# Side-chain swaps in a nanobody against a beta/gamma crystallin domain

The starting design was a nanobody modelled against a beta/gamma crystallin 'Greek key' domain-containing protein. Every structure and binding outcome described here was computed rather than measured.

Target sequence: MTSTGMNMMSKHRGSYRMRIYERENFGGQVSELMDDCDNIMDRFRMSNCMSCNVMEGHWLMYEQPQYRGRMMYVRPGEYRNFMHMGSSSMRFMSMRRITDSCY

Starting nanobody: QWQLVESGGGLVQAGGSLRLSCTASGRISSKSVMGWYRQTAGNEREWVAFILEGGIKVYADSVKGRFTISRDNAKNTVYLQMNSLKPEDTAVYYCARWVFEERRGGLYMYWGQGTPVTVSS

Structure prediction before any mutation:
């Protein structure tokens, strides 16, 4: 980032908090996020997330580290599982806050 | 069952444009979450652009500024306008929809069959 290329997008300063669980139905290892996490294995020694409880903020969850792969959007609430096509479980490895409230 | 039908893919030269469409069965509201991901040969499917609740649009860094997602609720249709196309954009593009299933407390993703896009130099 250069000093002349000032970022015109402002970051939303809202509150962000979510609890992630290794297994469905809030099972297994649990960890808590209040900021972006690009790899939960690196940060928490947690292999994946299969359920979560979003306490504050809106978040994007990604199947692979570094915000790659398939993605799901979550808002405050409890999510006991994540499925594609109604039958196959999804697992997440990275999470990013939605701080851009543009339009 | 299958509730999403993609169209608009094809062959286009670099620098060109295409508009993809995805029509859903049933009603689409402003609270619906729909979007696009793509899959290149030999790689996993990657997200591209989504319209979230409240009309918030999110784009992958690789397409930001070139692609625009939009929604027409009267037609139950989501569009992806792809401008300034590059050979790296060659992929099968899939429409996706997320649905929260209250009985099971789970978030479910559904996709269409995909529409291929080839960008030649």

Numbering runs sequentially along each chain and follows no antibody scheme. The binder's CDR3 loop lay along target residues R80 to M85, held by backbone hydrogen bonds. Binder V33 in CDR1 and L52 and E53 in CDR2 gathered around target Y73, while binder W47 and F50 covered target M71.

Each variant was compared with the parent sequence, meaning the best design up to that point. All swaps were made in the binder.

## 1. Y108K

In CDR3, Y108 rested against target M83 and G86. Predicted binding after Y108K was far worse than that of the parent sequence. The variant could not be placed reliably, so no contacts explain the loss, though a positive charge may be unwelcome here.

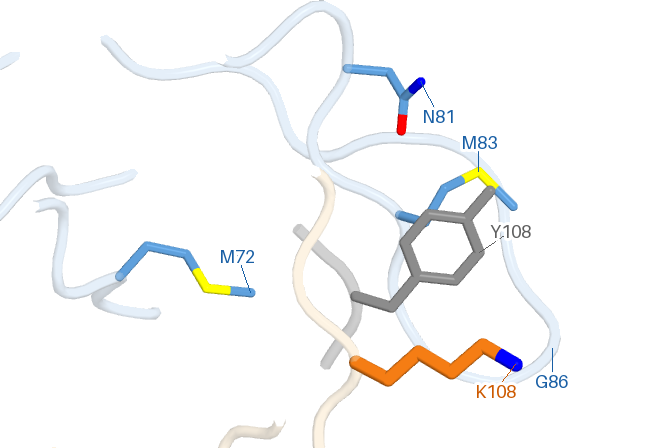
Y108K near target M72, N81, M83 and G86, with the old side chain gray, the new one orange and target residues blue. The close-ups each come from a single predicted structure, whose polar contacts are dashed; the text counts only contacts that most of the models share.

## 2. F100M and L107K

Within CDR3, F100 touched target Y79, while L107 nestled against target M72, Y79 and F82 and paired its backbone with N81 and M83. With F100M and L107K, predicted binding went down sharply.

M100 found no lasting contact. K107 kept the backbone bonds and hydrogen-bonded to the backbone of target Y73, but left F82 and approached the positively charged R75. A charge in this hydrophobic patch was probably costly, although either swap could have contributed.

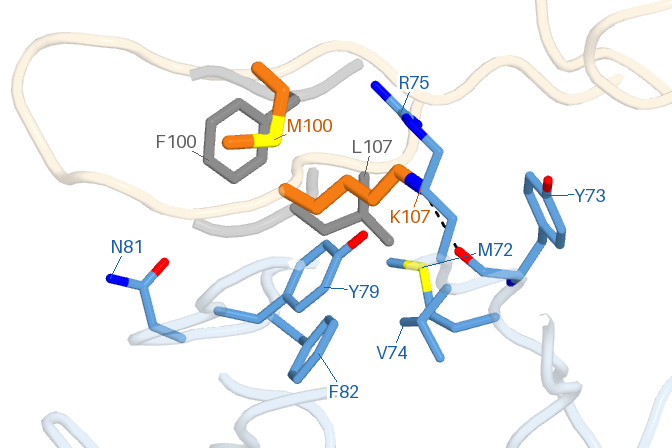
L107K and F100M with target M72, Y73, R75, Y79 and F82.

## 3. L52I and L107F

L52 in CDR2 leaned on target Y73, and L107 occupied the target's M72, Y79 and F82 patch. The double variant showed much poorer predicted binding. No dependable pose emerged. Both swaps kept hydrophobic character, which suggests a problem of shape at one or both sites.

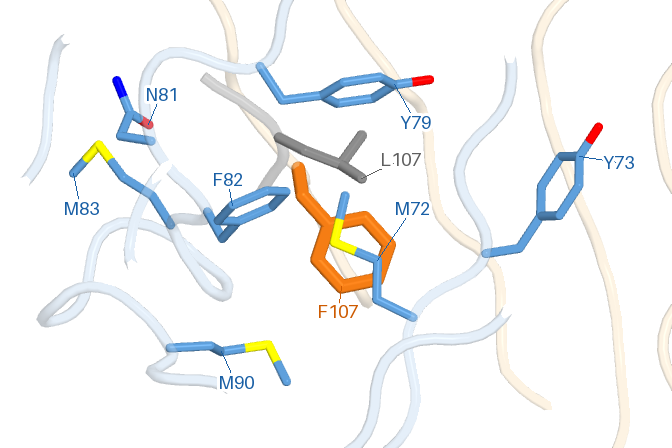
L107F among target M72, Y79, F82 and M90.

## 4. L107I

This swap moved the branch point of the leucine lying against target M72, Y79 and F82. Modelled binding after L107I was far worse than the parent's. I107 lost target F82 and the backbone bonds to N81 and M83, and binder M109 lost its own bond to target M83. Branching next to the backbone may have disturbed the pairing of the chains.

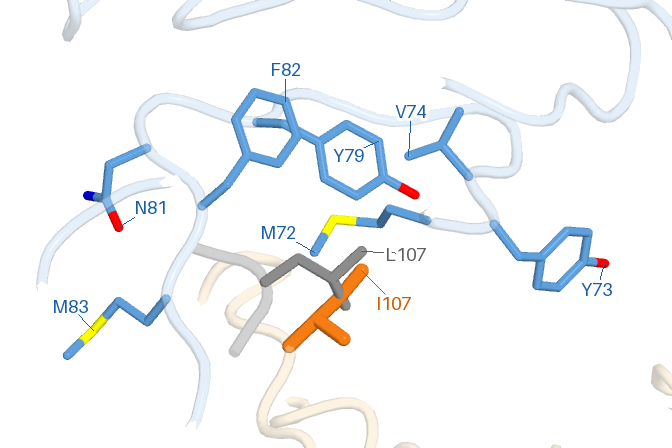
L107I beside target M72, Y79, N81, F82 and M83.

## 5. V33Y

V33 in CDR1 touched target Y73. With V33Y, predicted binding went up, and this variant became the parent sequence. Y33 met the same target residue, while contacts from binder W47 to target M71 and binder M109 to target M72 dropped away. The larger ring may cover target Y73 better, but the contacts alone do not explain the gain.

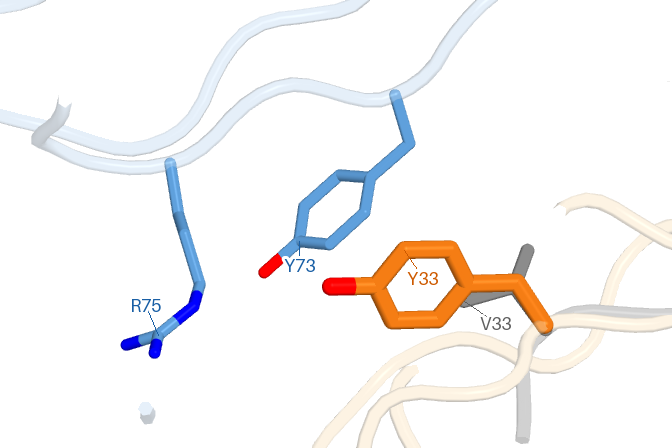
V33Y next to target Y73 and R75.

## 6. L107A

This swap trimmed the leucine facing target M72, Y79 and F82 to a methyl group. The L107A variant showed poorer computed binding. A107 retained those neighbours and the backbone bonds, so the likely cost was a less completely filled hydrophobic patch.

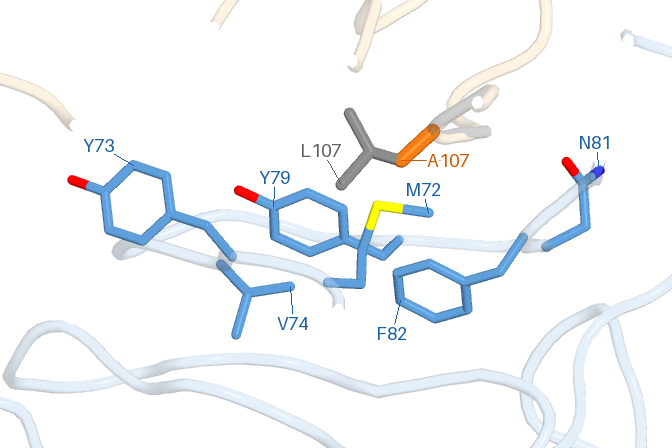
L107A facing target M72, Y79 and F82.

## 7. L107I

In the parent carrying Y33, L107 still sat against target M72, Y79 and F82. Predicted binding after L107I was far worse than that parent's. This time I107 kept those side-chain contacts but lost the backbone bond to target N81. That loss was common to both isoleucine variants, again suggesting strained backbone pairing.

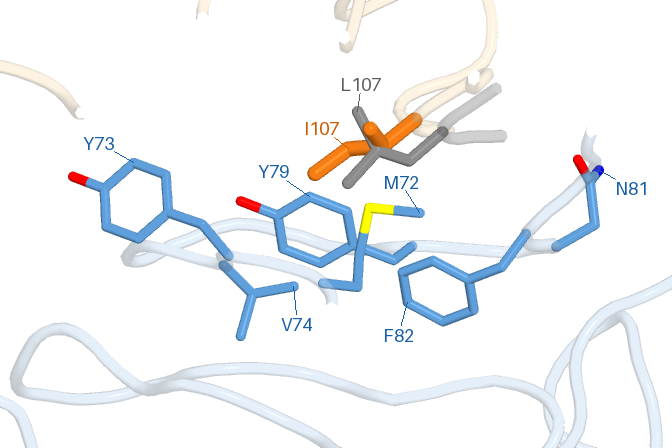
L107I with target M72, Y79, N81 and F82.

## 8. K31I and L107A

K31 in CDR1 only grazed target R75, whereas L107 filled the hydrophobic patch. With K31I and L107A together, modelled binding fell steeply. The binder shifted, I31 had no stable partner, and A107 lost target Y79. Since L107A alone had cost less, K31I probably added to the damage in this combination.

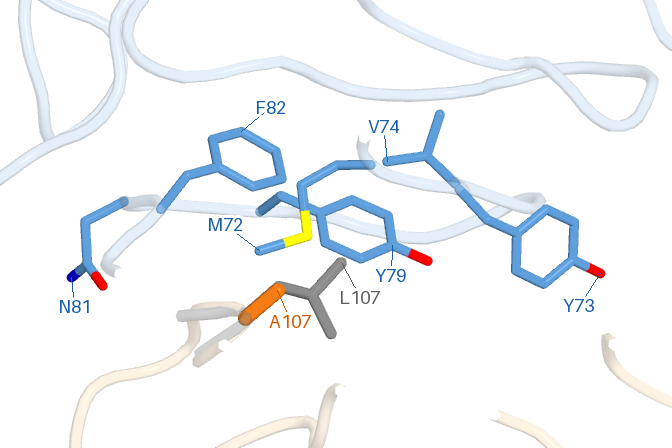
L107A near target M72, Y79 and F82.

## 9. G106I and M109E

In CDR3, G106 brushed target N81, while M109 touched target H84 and M90 and paired its backbone with M83 and M85. The double variant showed better predicted binding, and both swaps joined V33Y in the parent sequence.

I106 lay against target N81 and M83. E109 kept the backbone bonds, touched target M72 and M90, and hydrogen-bonded to H84. Binder E46 also gained a salt bridge to target R68. Added packing and polar contacts may both have helped, but neither swap was tested alone.

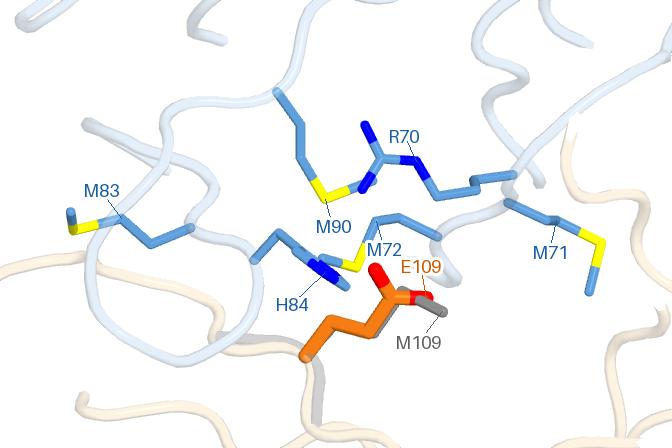
M109E among target R70, M72, M83, H84 and M90.

## 10. R104I

R104 in CDR3 made only glancing contact with target R80. Computed binding after R104I was on par with the parent's, and the swap was not kept. I104 remained just as peripheral, which probably explains why losing the charge mattered little.

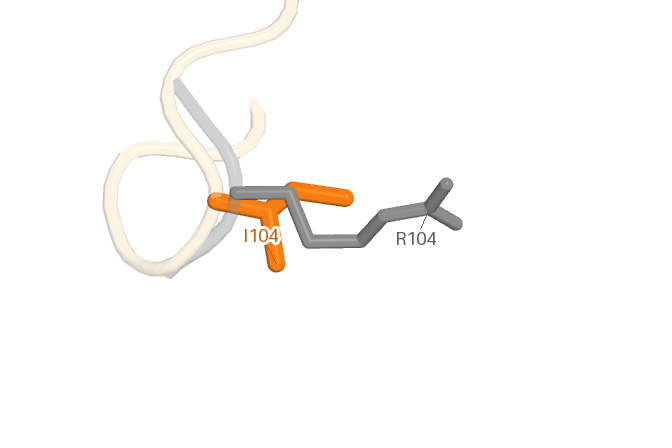
R104I, with no target residue near enough to be drawn.

## 11. G105L

G105 in CDR3 formed backbone hydrogen bonds with target R80 and N81. With G105L, predicted binding went down. The pose moved, with L105 leaning on target R80 and its backbone bonding to M83 instead, and binder Y37 lost target R70 and M71. Accommodating a branched, nonpolar side chain here may have pulled the loop out of register.

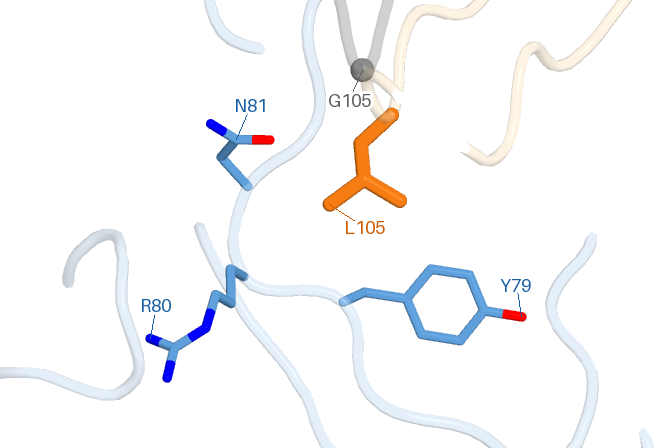
G105L by target Y79, R80 and N81, with the old binder overlaid on the new pose.

## 12. W98Q

W98 in CDR3 spread across target M71, M72 and Y73 and hydrogen-bonded to the M71 backbone. The W98Q variant showed better modelled binding and became the parent sequence. Q98 still touched target M72 and bonded to the backbones of both M71 and Y73. An amide can donate and accept hydrogen bonds, which probably suited this strand better than a bulky ring did.

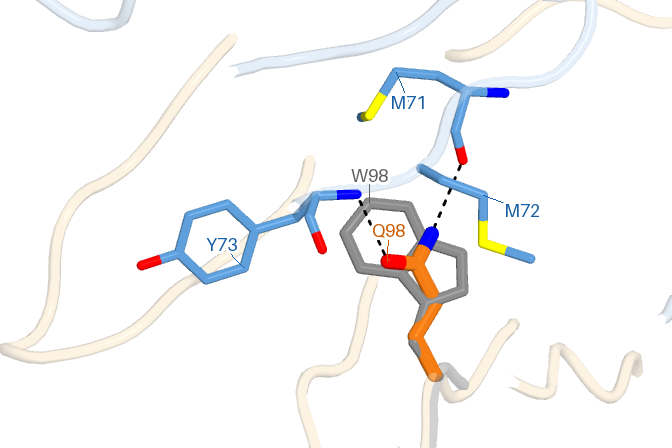
W98Q alongside target M71, M72 and Y73.

## 13. E53D

E53 in CDR2 contacted target Y73 and formed a salt bridge with R75. Predicted binding after E53D matched that of the parent sequence, which was retained. D53 preserved these contacts, so the shorter acid apparently reached far enough.

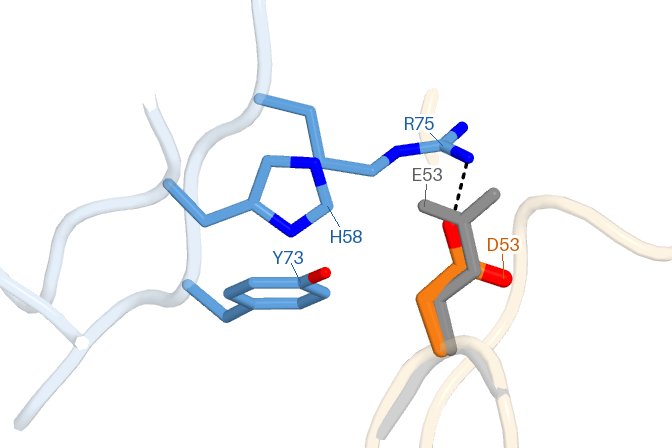
E53D near target H58, Y73 and R75.

## 14. Y108A

This swap removed the ring lying on target M83 and G86. With Y108A, predicted binding stayed put. A108 only skimmed target M72 and M83, and binder I106 lost target N81. The ring thus seemed dispensable, suggesting that Y108K had suffered from the lysine itself, albeit in an earlier parent.

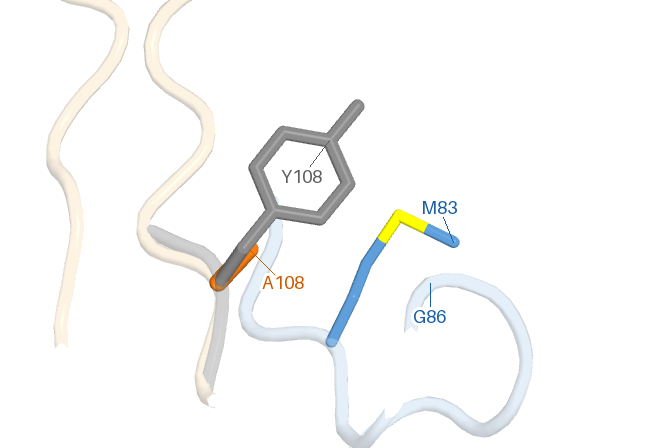
Y108A beside target M83 and G86.

## 15. Y108T

Here the same tyrosine, over target M83 and G86, gave way to a small polar residue. The Y108T variant showed unchanged computed binding. T108 touched target M83, while binder I106 lost that contact, consistent with some latitude in how this surface is covered.

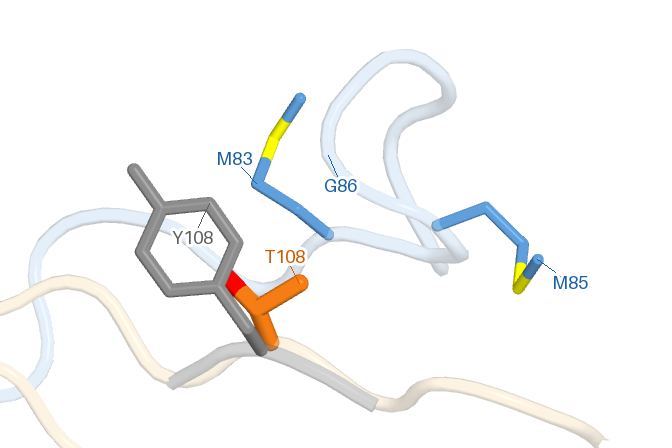
Y108T with target M83, M85 and G86.

## 16. I106T and Y108W

I106 touched target N81 and M83, and Y108 touched target M83 and G86. Predicted binding after both swaps was level with the parent's. T106 kept its neighbours and added a hydrogen bond to target N81, while W108 met only target M83. Both positions appeared tolerant, although opposing effects could have cancelled.

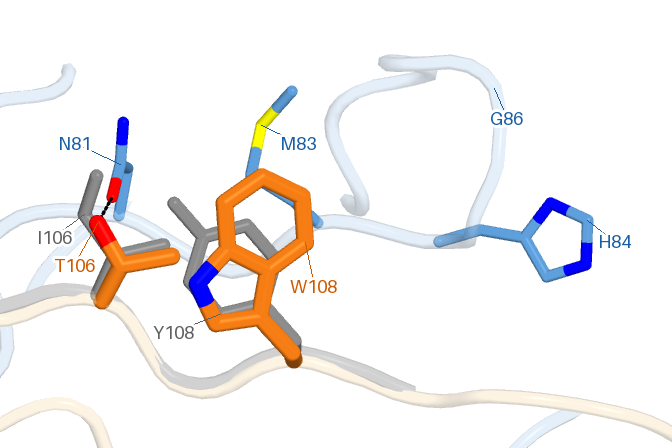
Y108W and I106T near target N81, M83, H84 and G86.

## 17. V58I and R104K

V58 in CDR2 sat against target L60, and R104 scarcely reached target R80. With V58I and R104K, modelled binding held steady. Each new residue reproduced its predecessor's contact, as might be expected from swaps that conserve hydrophobicity and charge, respectively.

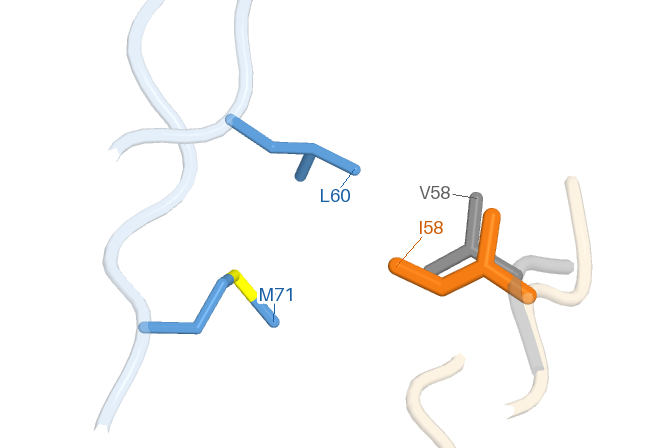
V58I next to target L60 and M71.

## 18. G105Q

This swap added a side chain to the glycine whose backbone paired with target R80 and N81. The G105Q variant showed essentially unchanged predicted binding. Q105 kept the backbone bond to target R80, lost that to N81, and added hydrogen bonds to E78 and R80. Glycine was therefore not required, and glutamine probably suited these charged neighbours better than leucine had.

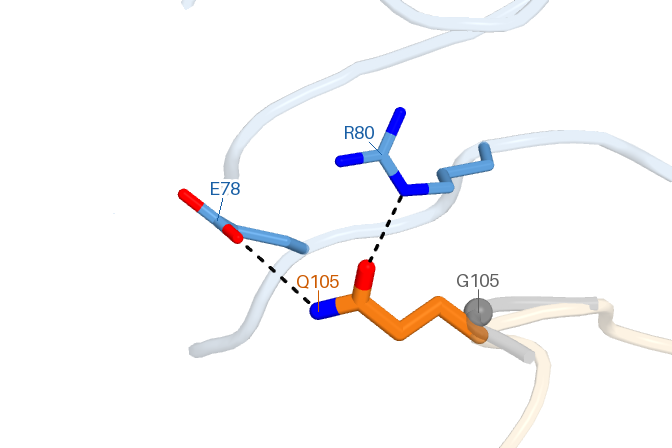
G105Q with target E78 and R80.

## 19. E53Q

This swap neutralized the glutamate that touched target Y73 and formed a salt bridge with R75. Computed binding after E53Q was on par with the parent's. Q53 hydrogen-bonded to both target residues, perhaps making up for the lost charge pair.

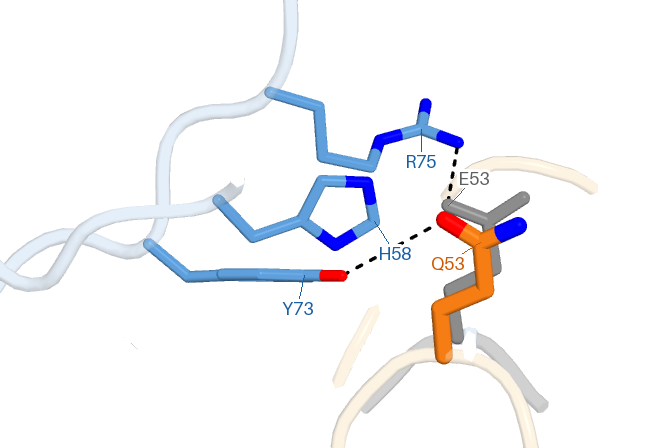
E53Q beside target H58, Y73 and R75.

## What the target wants from a binder

The best design was variant 12, carrying V33Y, W98Q, G106I and M109E. Its predicted binding was far better than that of the start, and its interface was modelled with confidence.

Final nanobody: QWQLVESGGGLVQAGGSLRLSCTASGRISSKSYMGWYRQTAGNEREWVAFILEGGIKVYADSVKGRFTISRDNAKNTVYLQMNSLKPEDTAVYYCARQVFEERRGILYEYWGQGTPVTVSS

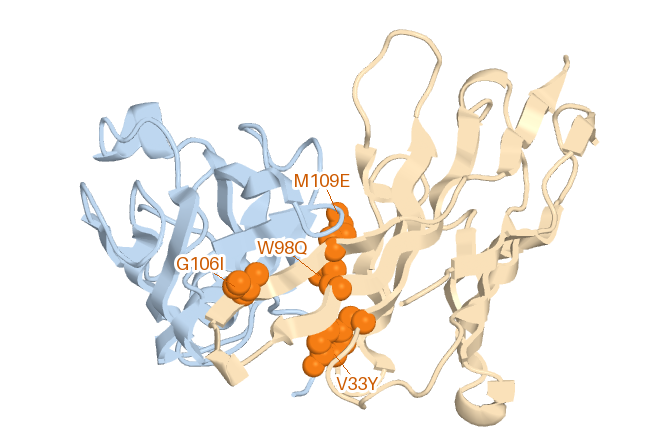
The whole final complex, with the target pale blue, the binder pale orange and side chains that differ from the start as orange spheres.

The predictions favor a CDR3 whose backbone, at positions 105, 107 and 109, pairs with the target stretch from R80 to M85. At its centre they favor leucine at 107, seated against target M72, Y79 and F82. Alanine and especially isoleucine lowered predicted binding, as did the double swaps containing lysine or phenylalanine there.

Along the target strand from M71 to Y73, the models prefer glutamine at binder 98 to bond with the backbone, and tyrosine at binder 33 against target Y73. Binder I106 and E109 were favored as a pair. Binder W47, F50 and W111 supplied further aromatic contacts, though their importance was untested.

Other binder positions allowed more freedom. Position 53 accepted an acid or an amide facing target R75, position 104 seemed indifferent to charge, and position 108 took small or aromatic uncharged residues. The predictions argue against lysine at 108, leucine at 105 and, more generally, side chains that disturb the backbone pairing of CDR3 with the target.